The target was a DUF4145 domain-containing protein from Alphaproteobacteria.

Target sequence: MRQSRTPRPTLETAHSFHREGVFRVGGDHVSDEERMRLAREVSDTLHNLIKAEFPRTNHLEYAVLKSHLIVEHAITEYIRCTSSILVEPQHVRFSFHQKVEIAYLMGLGAHDPILLPSIERLNKIRNQAAHSFVLDRALVDEMLRINSEDYEEFEIRDDRDRIKRLRWLSAFIVGHISAGITVAAFWSSKSNQALLAEGRRKNEAD

Starting minibinder sequence: MSELLEKLLKLVMELAESFDNRAFAAAIVKKIARSLKSEDNSPEVIETTAKFAIFYRKRFLDDDDDDDDDDDD

In silico complex, binder last:
């Protein structure tokens, strides 16, 4: 059984949850508290997305396809929340790769050596799956072994191990993207920017 | 700066503790800690980054009693 009876395309459900037309982390007409509350709602949604959409499956290809959709949704949310203009729904469709480039220019993956390589490898592997019956397990394992301080001693013996590690990697990527939205919301506060500037002046005076 | 660092630390801890997916929560802590370090290298920021690292290790690296990596029920 591939899907629940409810046709909840993750992208459509997430778009309706976006509080149509109003939430941007930099929106001027919301208080700092409301901005952080809205950013938290996005984080909750992204967290729940892993649980709702990452499949219970023995089929690595299916897990890769779902992981790719989950990650793409999170990147789209990053762009929507950090955009300087209101973008809902978009008249222009971007490819996965274009979304990654846009998100990068908006700050995604800054100072994180594994995030963008992981995302790009996932996209490459998913695109390979579109052109062949069987994923190259060596390429999948390379992606899964992009080393992280957080999960260093993972042995990959079979597809069950691959899918378990892929779930972990998917959640890590989505959590990182979610944190990027929260950070953007945090720094959109004029009072926080003033505190940062004040701290810098004091450090220079000393 | 001290007030700003306390606001950020509180935010990180509340977020990380509210999410039961360990990979998701760990990524939040890492991203926020790296964002702070990249903005300022004052002694206060370095100390706060060290506090994040200790929190991270205690919460996510040395504790294995809560593991969403073990298939959902």
């Amino acid at each position: 059984m591939r899907q629940s009876r409810t046709p909840r395309p993750t992208l459509e459900t997430a778009h309706s949850f976006h509080r149509e037309g109003v939430f941007r982390v930099g929106g001027d007409h919301v208080s700092d508290e409301e901005r952080m509350r809205l950013a938290r709602e996005v984080s909750d949604t992204l967290h729940n997305l892993i649980k709702a959409e990452f499949p219970r499956t023995n089929h690595l290809e299916y897990a890769v396809l779902k992981s790719h959709l989950i990650v793409e949704h999170a990147i789209t949310e990053y762009i929507r929340c950090t955009s300087s203009i209101l973008v809902e729904p978009q008249h222009v469709r971007f490819s996965f790769h274009q979304k990654v480039e846009i998100a990068y220019l908006m700050g995604l993956g800054a100072h994180d050596p594994i995030l963008l390589p992981s995302i790009e490898r996932l996209n490459k592997i998913r695109n390979q799956a579109a052109h062949s019956f069987v994923l190259d397990r060596a390429l999948v394992d390379e992606m899964l072994r992009i080393n992280s301080e957080d999960y260093e001693e993972f042995e990959i013996r079979d597809d069950r191990d691959r899918i378990k590690r892929l779930r972990w990697l998917s959640a890590f990527i989505v959590g990182h993207i979610s944190a990027g939205i929260t950070v953007a919301a945090f720094w959109s506060s004029k009072s926080n920017q003033a505190l940062l500037a004040e701290g810098r002046r004091k450090n220079e005076a000393d | 700066m001290s007030e700003l660092l306390e606001k950020l630390l509180k935010l990180v801890m509340e977020l990380a503790e509210s999410f039961d997916n360990r990979a998701f929560a760990a990524a939040i802590v890492k991203k926020i800690a790296r964002s702070l370090k990249s903005e300022d290298n004052s002694p206060e920021v370095i100390e706060t980054t060290a506090k994040f690292a200790i929190f991270y290790r205690k919460r996510f690296l040395d504790d294995d009693d809560d593991d969403d990596d073990d298939d959902d029920d």

All complexes were modelled, and all binding outcomes were predicted from those models rather than measured.

In the first trial, with the binder replacements A23E, F24L and D70N, predicted binding weakened. On the binder's second helix, A23 had rested against target W168, A171 and F172, and F24 against target L46, H47, V174, G175 and S178. The binder shifted, so that L24 took over the alanine's site and E23 only grazed target D150, Y151 and E152. Position 70 made no lasting contact in either form. A charge may have been unwelcome on the nonpolar patch, but its effect was not isolated. The starting design remained the incumbent, the best design so far.

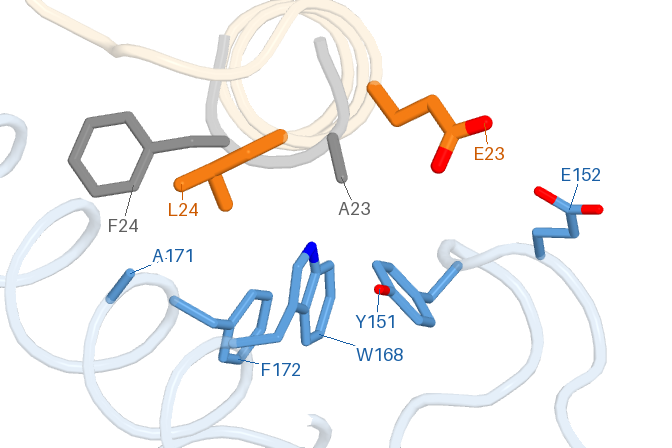
F24L and A23E near target Y151, W168, A171 and F172, with the old binder laid onto the new pose, old side chains in gray, new ones in orange and target residues in blue. The close-ups each come from a single predicted structure, whose polar contacts are dashed; the discussion ignores those that don't recur across predictions.

For F24L, A27L and D73E together, the predicted binding outlook was strongly negative. No reliable placement of the binder emerged. Binder A27 had lain against target F172, G175 and H176, where leucine may have been too bulky, although the ring of F24 was lost at the same time. The binder's terminal D73 had only brushed target R56.

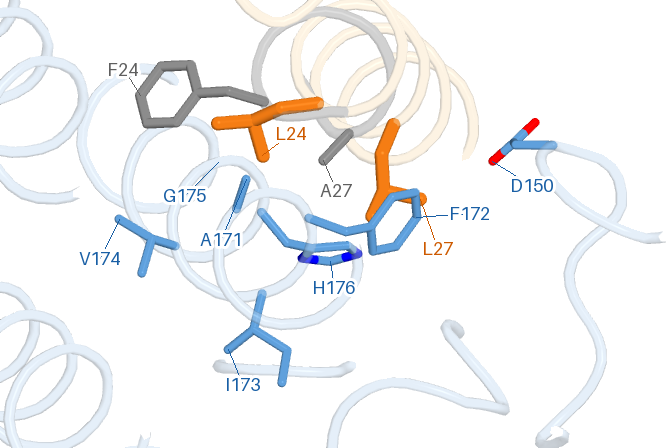
F24L and A27L laid onto the earlier pose, near target F172, V174, G175 and H176.

For this binder, F24I alone was predicted to hinder binding. Of the target residues that had surrounded the phenylalanine, isoleucine retained only G175, and the backbone hydrogen bond between binder N21 and target H47 disappeared. The shorter, branched side chain apparently could not span the site as the ring had.

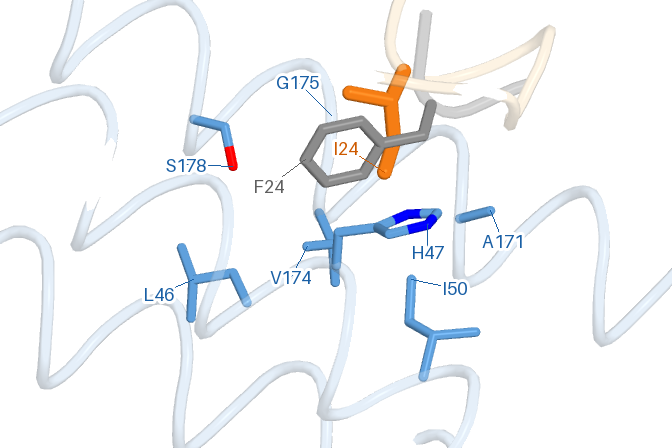
F24I among target L46, H47, V174, G175 and S178.

As a variant of the incumbent, L11V was predicted to be about equally effective, and it was not kept. Leucine on the binder's first helix had packed against target M36 and T182, which valine scarcely reached. Close packing here seemed to contribute little.

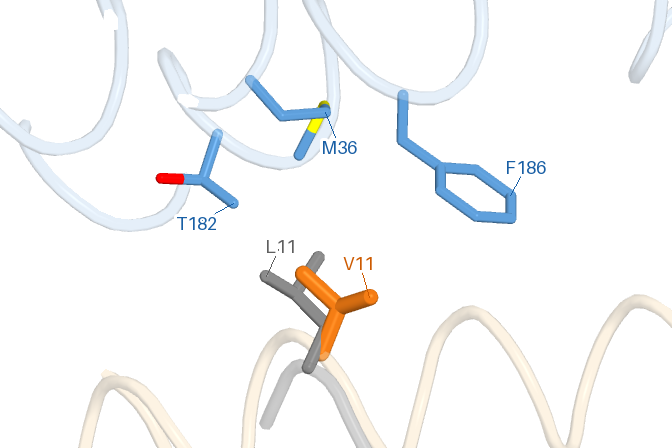
L11V beside target M36, T182 and F186.

Introduced together, F19L, A23E and D73W strongly disfavored predicted binding. Binder F19, in the loop after the first helix, had covered target S43, D44 and H47, but the variant could not be placed with confidence. Glutamate at position 23 had now appeared in two poorer designs, which cast suspicion on it without separating it from the other replacements.

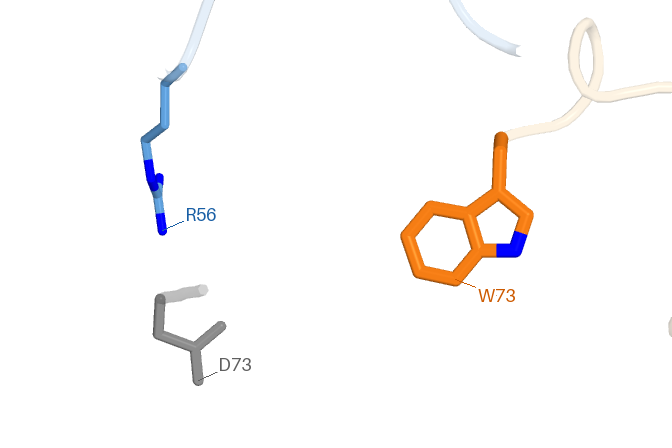
D73W laid onto the earlier pose, near target R56.

What S18R did to predicted binding was strengthen it. Serine at the end of the binder's first helix had hydrogen-bonded to target R40. Arginine instead lay against R40 and formed a salt bridge with target D44, which plausibly outweighed the closeness of like charges. Farther away, binder K31 gained a salt bridge with target E20 and a hydrogen bond to the backbone of target A110. This design became the incumbent.

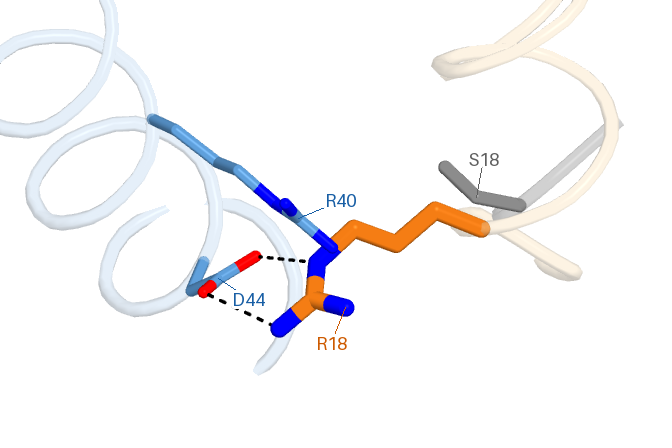
S18R beside target R40 and D44.

With L8E, predicted binding weakened sharply. Binder L8 had packed against target F186, and the variant had no dependable pose. The likely cause was the cost of pulling a carboxylate out of water to face an aromatic ring.

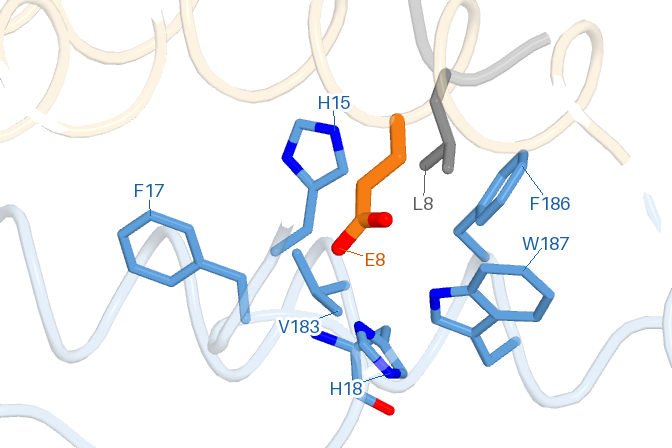
L8E near target V183, F186 and W187.

The predicted outlook for A23I, K31H and T49V was neutral. Binder I23 kept the alanine's partners and added target Y151, suggesting room for a larger nonpolar group. Binder H31 gave up the lysine's salt bridges with target E20 and D112 and settled against target H111, A179, G180 and V183. Position 49 stayed out of steady contact. Gains and losses may have cancelled, and none of the replacements was carried forward.

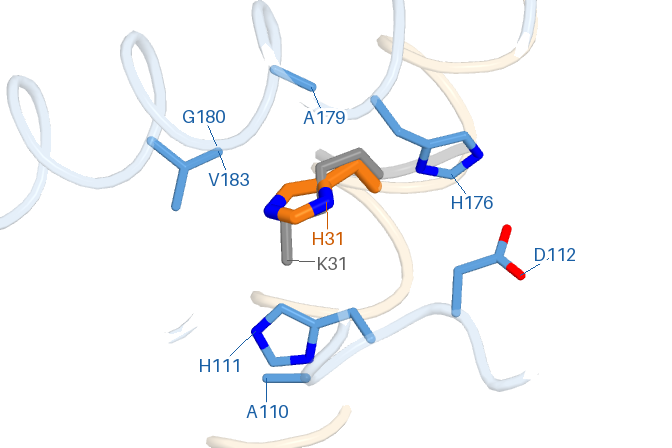
K31H near target H111, D112, A179, G180 and V183.

For this binder, L11F, L15D and A27E were predicted to hinder binding severely. In the incumbent, L11 touched target M36, L15 grazed target T182, and A27 sat close against the target helix around G175. The variant yielded no trustworthy pose. Acidic groups at these previously nonpolar positions were a plausible cause, though the added bulk at position 11 could also have mattered.

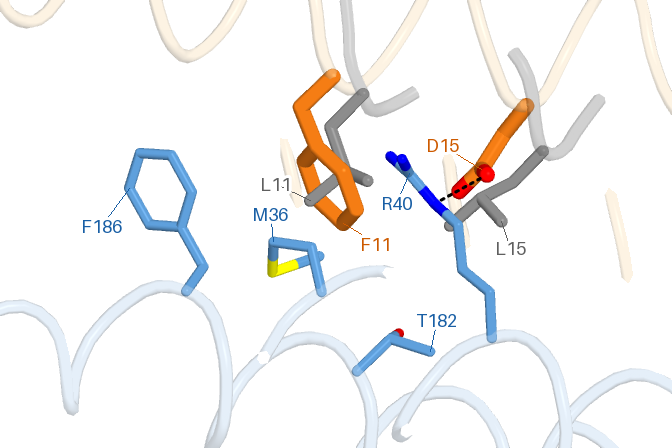
L11F and L15D near target M36, R40, T182 and F186.

As a variant of the incumbent, L4K was predicted to be a far weaker binder. Binder L4 had nestled among target F186, W187, N192, L195 and L196. With lysine no convincing complex was found, probably because this largely hydrophobic site accommodated a charge poorly.

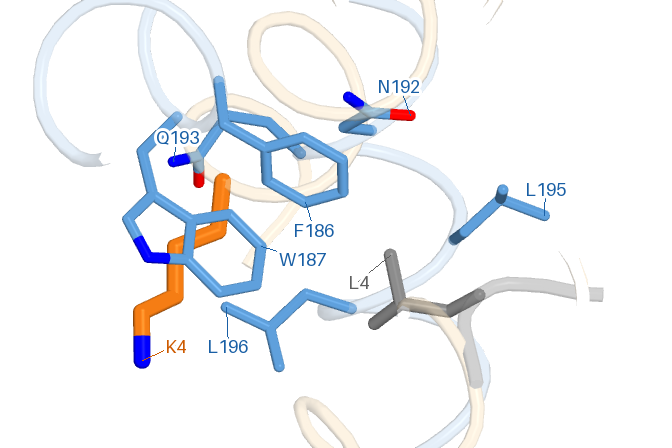
L4K laid onto the earlier pose, among target F186, W187, N192, L195 and L196.

Within the binder's contact loop, D20E disfavored predicted binding. Aspartate had hydrogen-bonded to target H47, with both side-chain and backbone interactions, whereas glutamate formed a salt bridge with target K51. Since the charge was unchanged, the shorter side chain appeared to matter for its fit to H47.

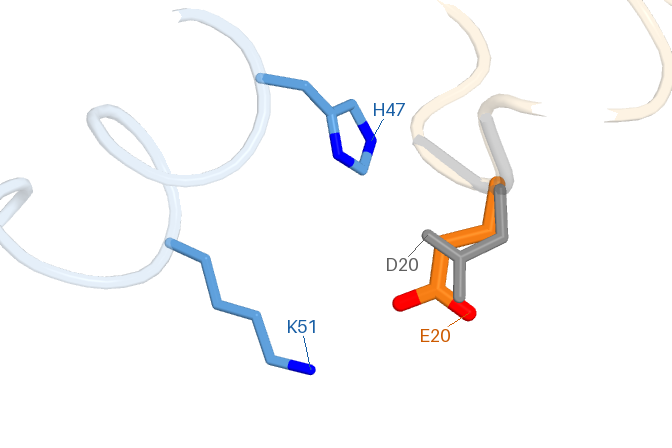
D20E beside target H47 and K51.

What A16V, K31H and D68V jointly did to predicted binding was improve it. Histidine again surrendered the lysine's salt bridges, but this time it hydrogen-bonded to target H176 while packing against that residue, A179 and G180. Binder position 16 had no steady target contact before or after, and D68V removed a salt bridge with target R167. Because K31H had also been part of a neutral combination, the gain could not be assigned to it alone. All three replacements joined S18R in the new incumbent.

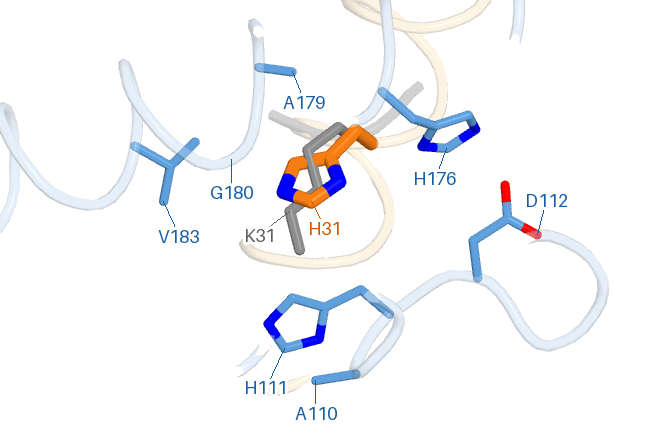
K31H near target D112, H176, A179 and G180.

With D72N, predicted binding held steady, and the incumbent was retained. This aspartate in the binder's acidic tail had only skimmed target R56, and asparagine found no regular partner, consistent with a peripheral position.

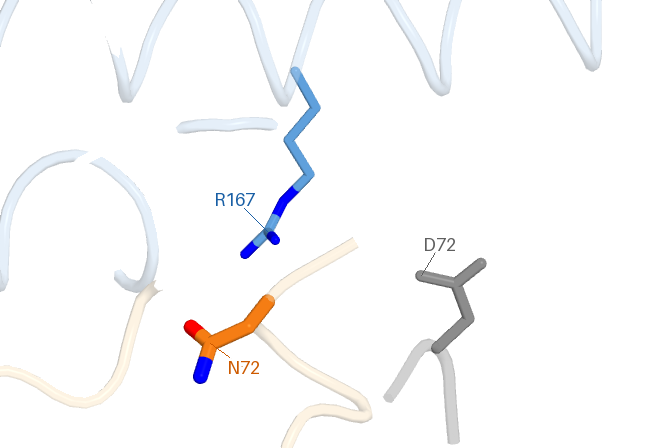
D72N and target R167, with the old binder laid onto the new pose.

For A27G, the predicted outlook was negative. Without the alanine's methyl group, the binder made only faint contact with target F172, G175 and H176 at this position, and binder A23 also lost its packing against F172. Glycine probably left a gap and may also have made the second helix less stable.

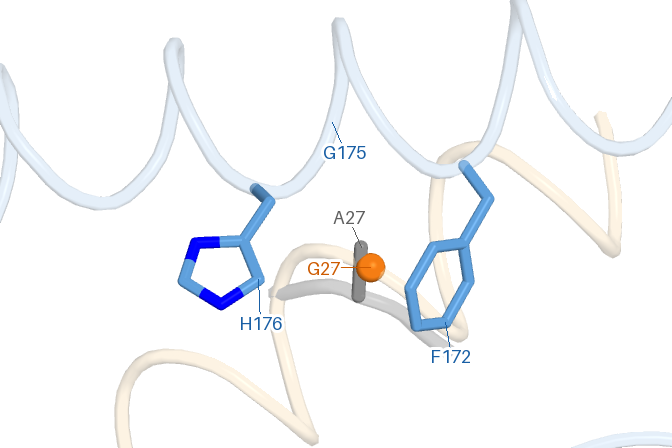
A27G facing target F172, G175 and H176.

For this binder, L4D was predicted to hinder binding greatly. Aspartate still touched target W187 and L195 and formed a salt bridge with target K190, but it lost target F186, N192 and L196. The pose shifted, and binder K7 lost its hydrogen bond to target N192. Both charges had now fared badly at position 4, pointing to a need for hydrophobic packing that a salt bridge could not meet.

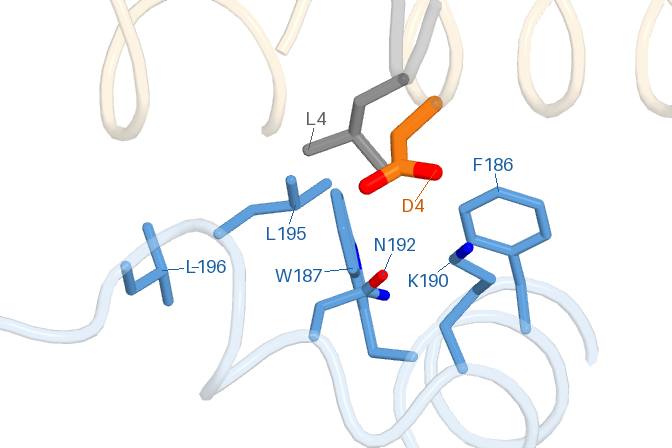
L4D among target F186, W187, K190, L195 and L196.

As a variant of the incumbent, H31S was predicted to bind more weakly. Serine still touched target H176, but it lost the hydrogen bond to that residue and the packing against target A179 and G180. It seemed too short to serve a site that both lysine and histidine had reached across.

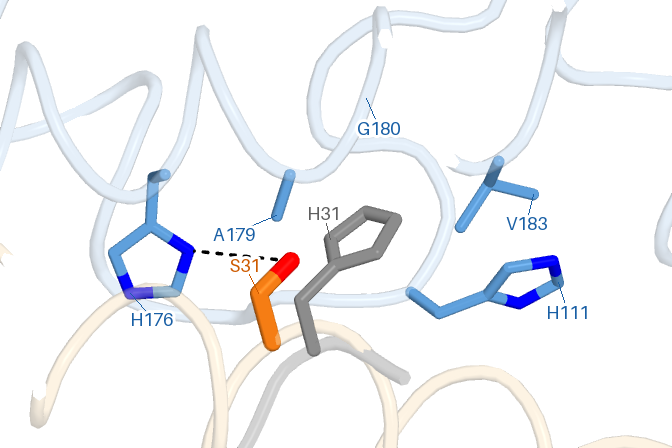
H31S near target H176, A179 and G180.

Within the binder's contact loop, F19V had a neutral influence on predicted binding and was not adopted. Valine kept contact with target H47 but not with target S43 or D44, while binder D20 gained a salt bridge with target K51 and binder L15 packed against target T182. The ring was either dispensable or compensated for by these adjustments.

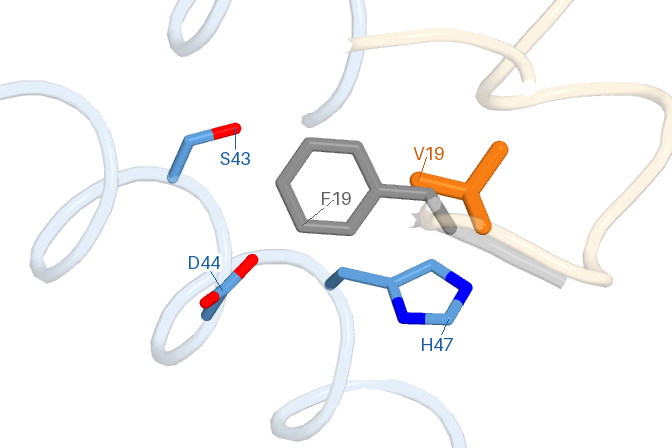
F19V beside target S43, D44 and H47.

The best design overall was that of the twelfth trial. It carried A16V, S18R, K31H and D68V, had a confidently modelled interface, and was predicted to bind far better than the starting design.

Final sequence: MSELLEKLLKLVMELVERFDNRAFAAAIVKHIARSLKSEDNSPEVIETTAKFAIFYRKRFLDDDDDDVDDDDD

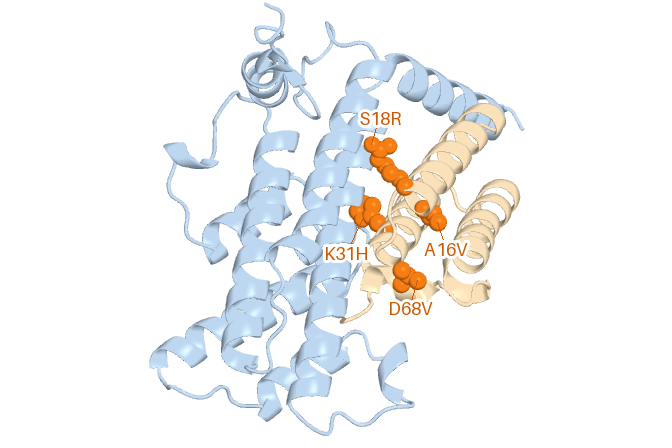
The whole final complex, with the target in pale blue, the binder in pale orange and side chains that differ from the start as orange spheres.

Taken together, the predictions favored a binder that met two largely nonpolar regions of this target with well-fitted side chains. On the first helix, they favored leucine at positions 4 and 8, against target F186 and its neighbours. On the second, they favored phenylalanine at position 24, between target H47 and G175, and alanine at position 27, with a nonpolar residue at position 23. Around these, the preferred polar residues were arginine at position 18 to reach target D44, aspartate at position 20 to bond with target H47, and histidine rather than serine at position 31, against target H176. Binder positions 11 and 19 tolerated valine, and position 72 tolerated asparagine.

The predictions weighed most clearly against either charge at position 4 and an acid at position 8, and also against isoleucine at 24, glycine at 27 and the longer glutamate at 20. Acids at positions 15, 23 and 27 and leucine at 24 or 27 also looked unfavorable, although these were tested only alongside other replacements.